Interviewer: The target is large ribosomal subunit protein uL29 from Streptococcus thermophilus.

Target sequence: MKLEEIKKFVAELRGLSQEELAKKENELKKELFDLRFQAAAGQLDQTARLNEVKKQIARIKTVQSEIK

Starting binder: SMEEQINALLNDLKNRSLRIFDAYTKEKITVDQLEADLKEGFRDARRFILAVAGGDAKAIRTLKSKKRFLERLVGEVKAEAAAQ

In silico complex, binder last:
Amino acid sequence: MKLEEIKKFVAELRGLSQEELAKKENELKKELFDLRFQAAAGQLDQTARLNEVKKQIARIKTVQSEIK
Amino acid sequence: SMEEQINALLNDLKNRSLRIFDAYTKEKITVDQLEADLKEGFRDARRFILAVAGGDAKAIRTLKSKKRFLERLVGEVKAEAAAQ
Repeated sequence: MKLEEIKKFVAELRGLSQEELAKKENELKKELFDLRFQAAAGQLDQTARLNEVKKQIARIKTVQSEIK
Repeated sequence: SMEEQINALLNDLKNRSLRIFDAYTKEKITVDQLEADLKEGFRDARRFILAVAGGDAKAIRTLKSKKRFLERLVGEVKAEAAAQ
């Protein structure tokens, strides 16, 4: 993801309520589980998506800490 | 085919494990309940897959890999809970 896309994504996160952020985090955690389960068989071509999902979760957590 | 049956059983394990994990992320079950339920689901899937596959080396390697992932996930969840 490019810097401008990251800034836009974070700006969109800042427009969400804490409940909406928690829902988005949980959905990404479920996607991460699915990708990791498939990866456990050594069959994954989705390494880029797996890393991106980890990054998006981290960005959500950063925004959540700002609202405190 | 055997491979198709094994893949269906593995997909069932994935979906069952996802429901359990989702319940944990929504704080409906504890980390100890997550661990117990994931272990039960894996034991059930292993029994069905071995009944279909017997001693097939690929099936056994796949089961070992899925078990290691689930064990690693539980360890990560426990470490996260302890840091709370």

Designer: All structures and binding effects here are computed predictions, so experiments might show something different.

Interviewer: The first variant changes the binder from A to Q at position 36 and A to P at position 57. Neither alanine has steady contact with the target. What happens?

Designer: It scores below the start, which remains the parent sequence. The new residues also stay off the target. Proline may disturb helix 3, but its effect can't be separated from the glutamine's in helix 2.

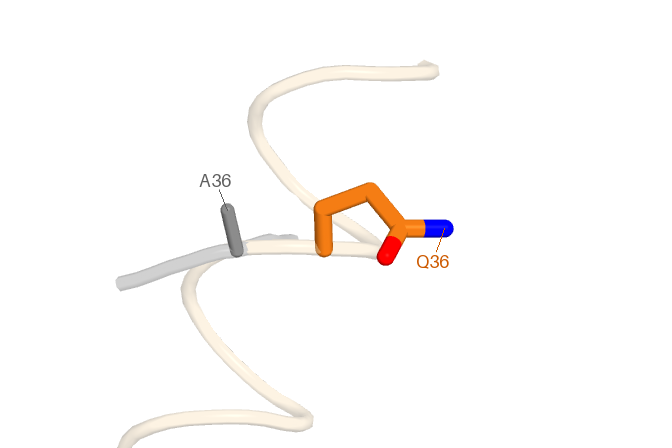
A to Q at position 36, with no target residue nearby; close-ups show old side chains gray, new ones orange and target residues blue. Here and below, any dashes link polar atoms that lie close in one sampled model; only those that persist from model to model count as bonds in the text.

Interviewer: What about D to E at position 22 with E to Y at position 76? The original residues form salt bridges with target K30 and R36, respectively.

Designer: That is a far poorer predicted binder, with no reliable placement on the target. Tyrosine removes a charge and glutamate lengthens an acidic side chain, so either bridge could suffer.

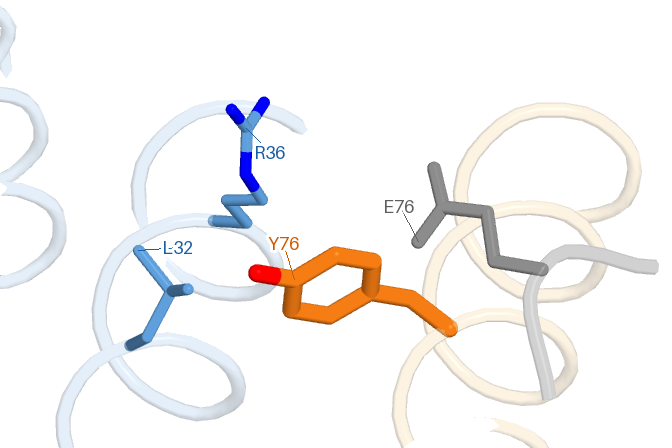
E to Y at position 76, with target L32 and R36.

Interviewer: Binder K14 touches target F37 and pairs with D34, while binder L73 rests on target F33. How do K to F at position 14 and L to Y at position 73 fare?

Designer: They score far below the parent sequence, and no convincing complex emerges. The lost charge pair or crowding around target F33 could be responsible.

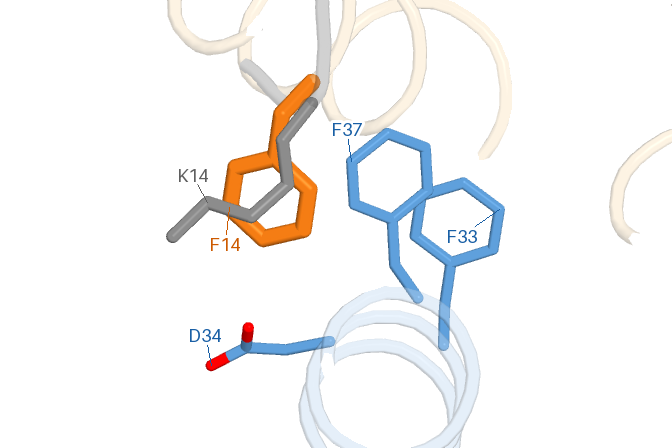
K to F at position 14, with target F33, D34 and F37.

Interviewer: And S to L at position 17, where the helix 1 serine sits against target F33?

Designer: It is predicted to impair binding severely. The binder's placement becomes uncertain, perhaps because leucine needs more room than this spot allows.

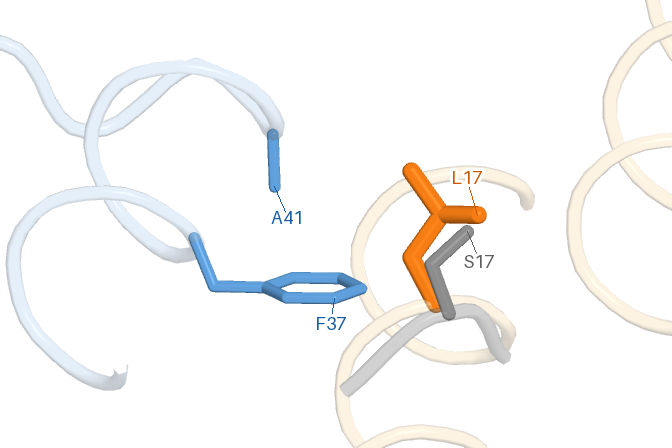
S to L at position 17, with target F37 and A41.

Interviewer: In helix 3, binder F69 contacts target F33, R36, F37 and A40. What does F to Q at position 69 do?

Designer: It is predicted to improve binding and joins the parent sequence. Glutamine touches only target A40, but the binder shifts, bringing its S17, L18 and F21 against target F37, D34 and K30, respectively. That repositioning may outweigh the lost packing.

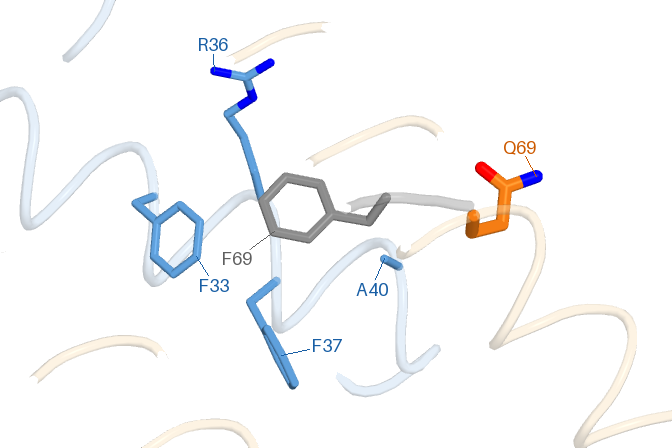
F to Q at position 69, with target F33, R36, F37 and A40.

Interviewer: Binder F21 now lies against target K29, K30 and F33, and binder Q69 against target A40. What about F to L at position 21 with Q to F at position 69?

Designer: The pair scores below the parent sequence, so Q69 stays. The binder shifts and its F69 regains the earlier contacts, but its L21 reaches only target F33. Losing the ring's contact with the lysines may matter, though neither mutation is isolated here.

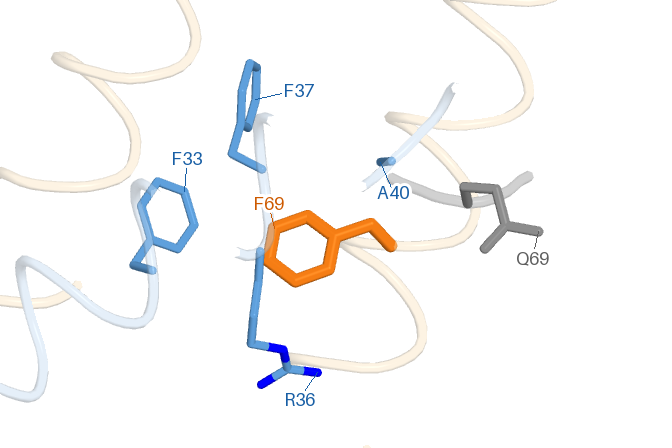
Q to F at position 69, with target F33, R36, F37 and A40.

Interviewer: Take N to W at position 7 with K to Q at position 14. The asparagine grazes target Q43, and the lysine meets target D34 and F37.

Designer: Together they are predicted to be very harmful, leaving no dependable binding arrangement. Neutral glutamine cannot keep the salt bridge to target D34, although the bulky tryptophan could also contribute.

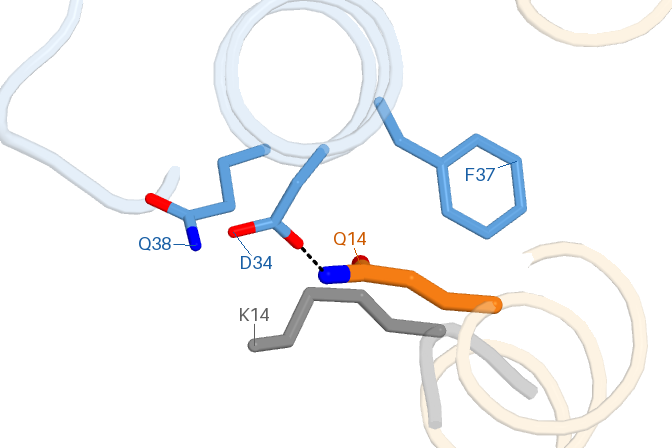
K to Q at position 14, with target D34, F37 and Q38.

Interviewer: What of F to A at position 48, a helix 2 site with no steady target contact?

Designer: It scores far below the parent sequence and has no clear placement. Interface contacts don't explain this; the ring may support the binder's own fold.

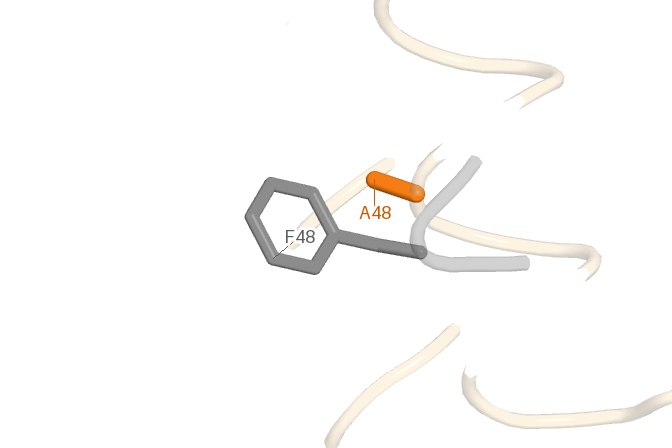
F to A at position 48, with no target residue nearby.

Interviewer: And F to E at position 21, replacing the ring against target K29, K30 and F33?

Designer: The variant is a much poorer predicted binder, without a trustworthy pose. Despite the nearby positive charges, this site seems to need a broad surface against target F33 and the lysines' hydrocarbon stems.

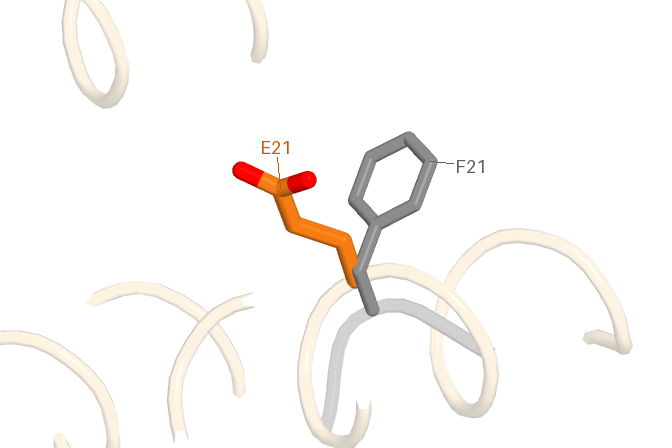
F to E at position 21, with the old binder overlaid on the new pose and no target residue nearby.

Interviewer: Binder V77, in helix 3, currently touches target F33. What follows from V to W at position 77?

Designer: It is predicted to impair binding greatly. Tryptophan reaches target K30 and F33, but the binder moves: its L13 and K14 leave target F37, and the bridge to target D34 breaks. The large ring probably forces a less favorable fit.

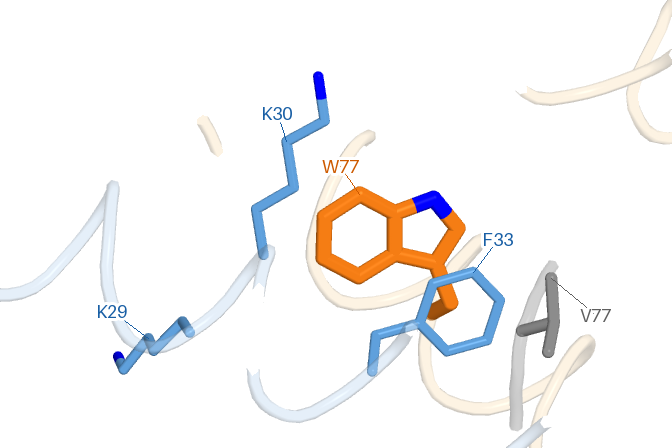
V to W at position 77, with target K29, K30 and F33.

Interviewer: How about L to I at position 70, where leucine meets target F37 and A40?

Designer: That scores far below the parent sequence. Isoleucine contacts target F33 and F37, while binder S17 and L73 lose target F37. Branching nearer the backbone may upset the packing around that ring.

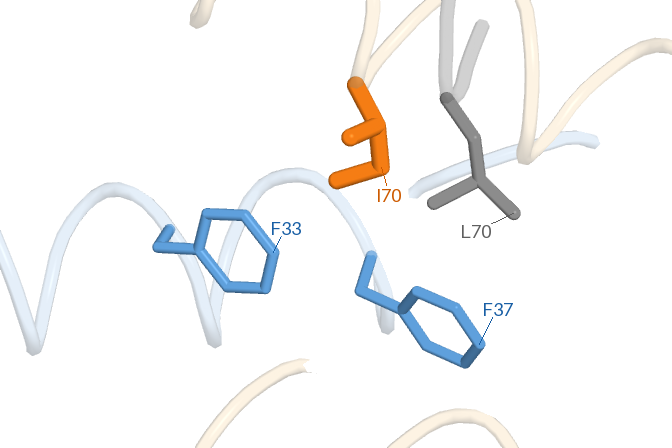
L to I at position 70, with target F33 and F37.

Interviewer: And N to T at position 7, where helix 1 brushes target Q43?

Designer: It is predicted to be harmless, with no clear gain, and isn't kept. Threonine makes the same glancing contact, which suggests some tolerance for small polar residues.

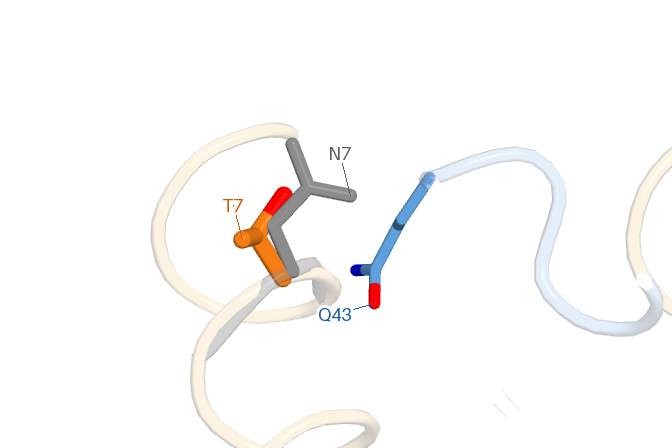
N to T at position 7, with target Q43.

Interviewer: What about K to N at position 14 with F to E at position 21? The lysine contacts target D34 and F37, the phenylalanine target K29, K30 and F33.

Designer: This is a far poorer predicted binder, with no settled pose. The glutamate was already very damaging alone, so the asparagine's share is unknown.

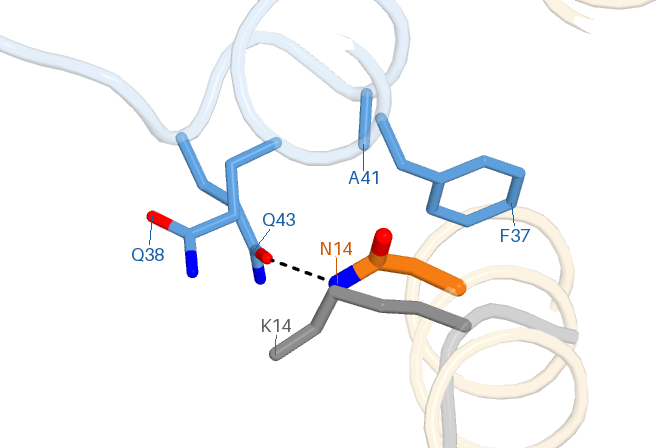
K to N at position 14, with target F37, Q38, A41 and Q43.

Interviewer: Binder T25, in helix 1, touches target N26. What does T to L at position 25 do?

Designer: It is predicted to be helpful and is carried forward alongside Q69. Leucine keeps target N26 and also reaches K29 and K30, probably adding nonpolar packing along their stems.

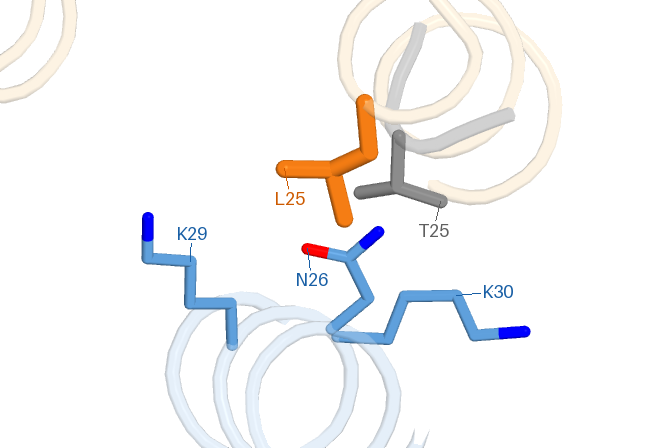
T to L at position 25, with target N26, K29 and K30.

Interviewer: And L to M at position 13, where helix 1 leans on target F37?

Designer: It scores below the new parent sequence. Methionine still touches target F37, and binder F42 now does too, so the contacts don't explain the drop.

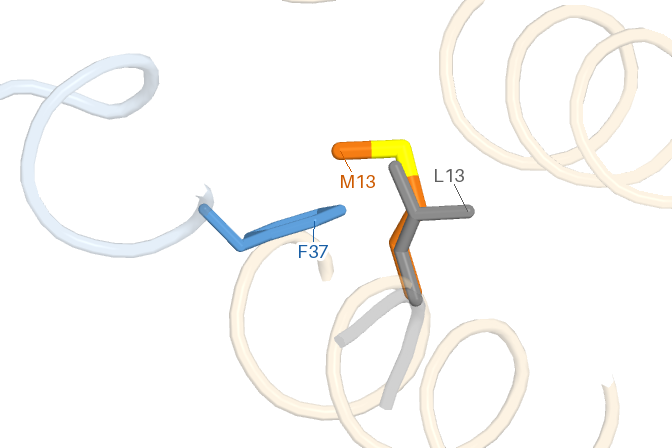
L to M at position 13, with target F37.

Interviewer: Binder K66 touches target A41 and hydrogen-bonds to its backbone, while binder Q69 touches target A40. What about K to V at position 66 with Q to F at position 69?

Designer: This variant scores above the parent sequence and replaces it. Valine sits against target F37, A40 and A41, and phenylalanine covers target F33, R36, F37 and A40. Binder N7 also gains a hydrogen bond to target Q43. The two nonpolar residues plausibly suit this largely hydrophobic patch, but neither can take the credit alone.

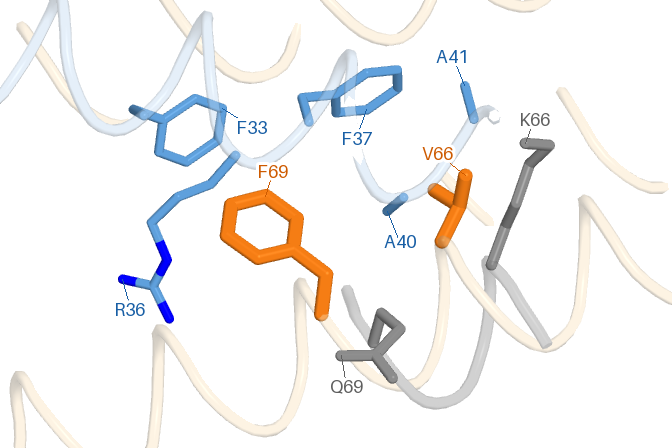
K to V at position 66 and Q to F at position 69, with target F33, R36, F37, A40 and A41.

Interviewer: How does F to Y at position 21 fare, given that ring's contacts with target K29, K30 and F33?

Designer: It scores about level with the parent sequence, which keeps phenylalanine. Tyrosine still meets target K29 and F33, suggesting that the aromatic ring is what counts.

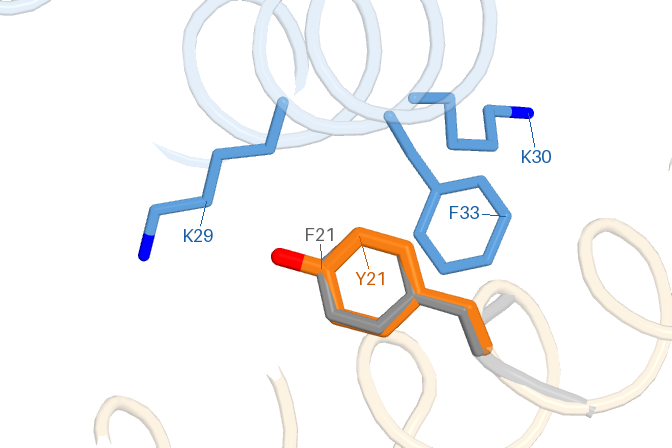
F to Y at position 21, with target K29, K30 and F33.

Interviewer: And V to A at position 77? In this parent sequence, the valine has no lasting target contact.

Designer: Predicted binding is essentially unchanged, and valine stays. Alanine is also off the interface, so trimming this side chain apparently costs little.

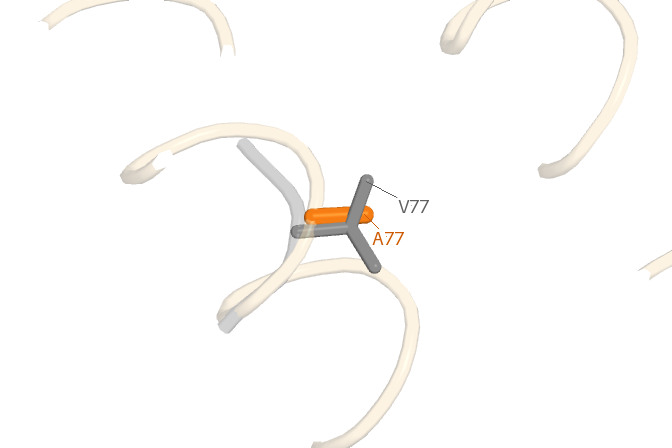
V to A at position 77, with no target residue nearby.

Interviewer: Which design ranks highest overall?

Designer: The one with T to L at position 25 and K to V at position 66, and with F69 as in the start. It is a far better predicted binder than the starting design, and its modelled interface is confident.

Its sequence: SMEEQINALLNDLKNRSLRIFDAYLKEKITVDQLEADLKEGFRDARRFILAVAGGDAKAIRTLKSVKRFLERLVGEVKAEAAAQ

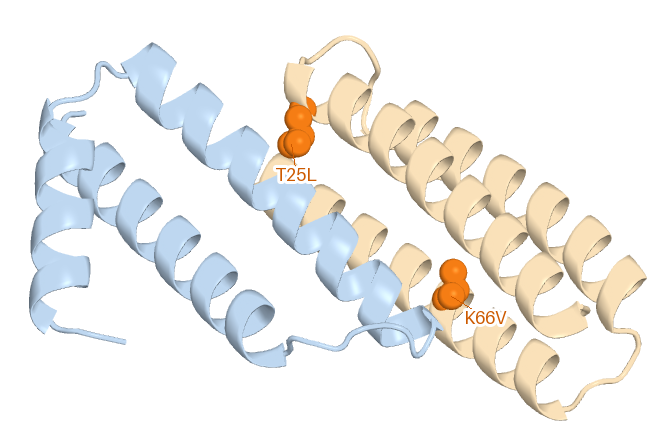
The whole final complex, with the target pale blue, the binder pale orange and side chains that differ from the start as orange spheres.

Interviewer: So what does this target want from a binder?

Designer: The predictions favor close, mostly nonpolar packing from helices 1 and 3 around target F33, F37, A40 and A41. Binder L13, L18, V66, F69 and L73 supply it, with a small serine at 17. Position 69 seems to depend on its surroundings: glutamine scores higher beside binder K66, yet the best design pairs phenylalanine with V66. Against target K29 and K30, the predictions favor an aromatic ring at binder position 21 and leucine at 25.

Around that patch, the favored design pairs binder K14, D22 and E76 with target D34, K30 and R36, respectively, although no single mutation isolates those bridges. The predictions argue against leucine at binder position 17, glutamate at 21, tryptophan at 77 and alanine at 48, and even against the conservative swaps to methionine at 13 and isoleucine at 70.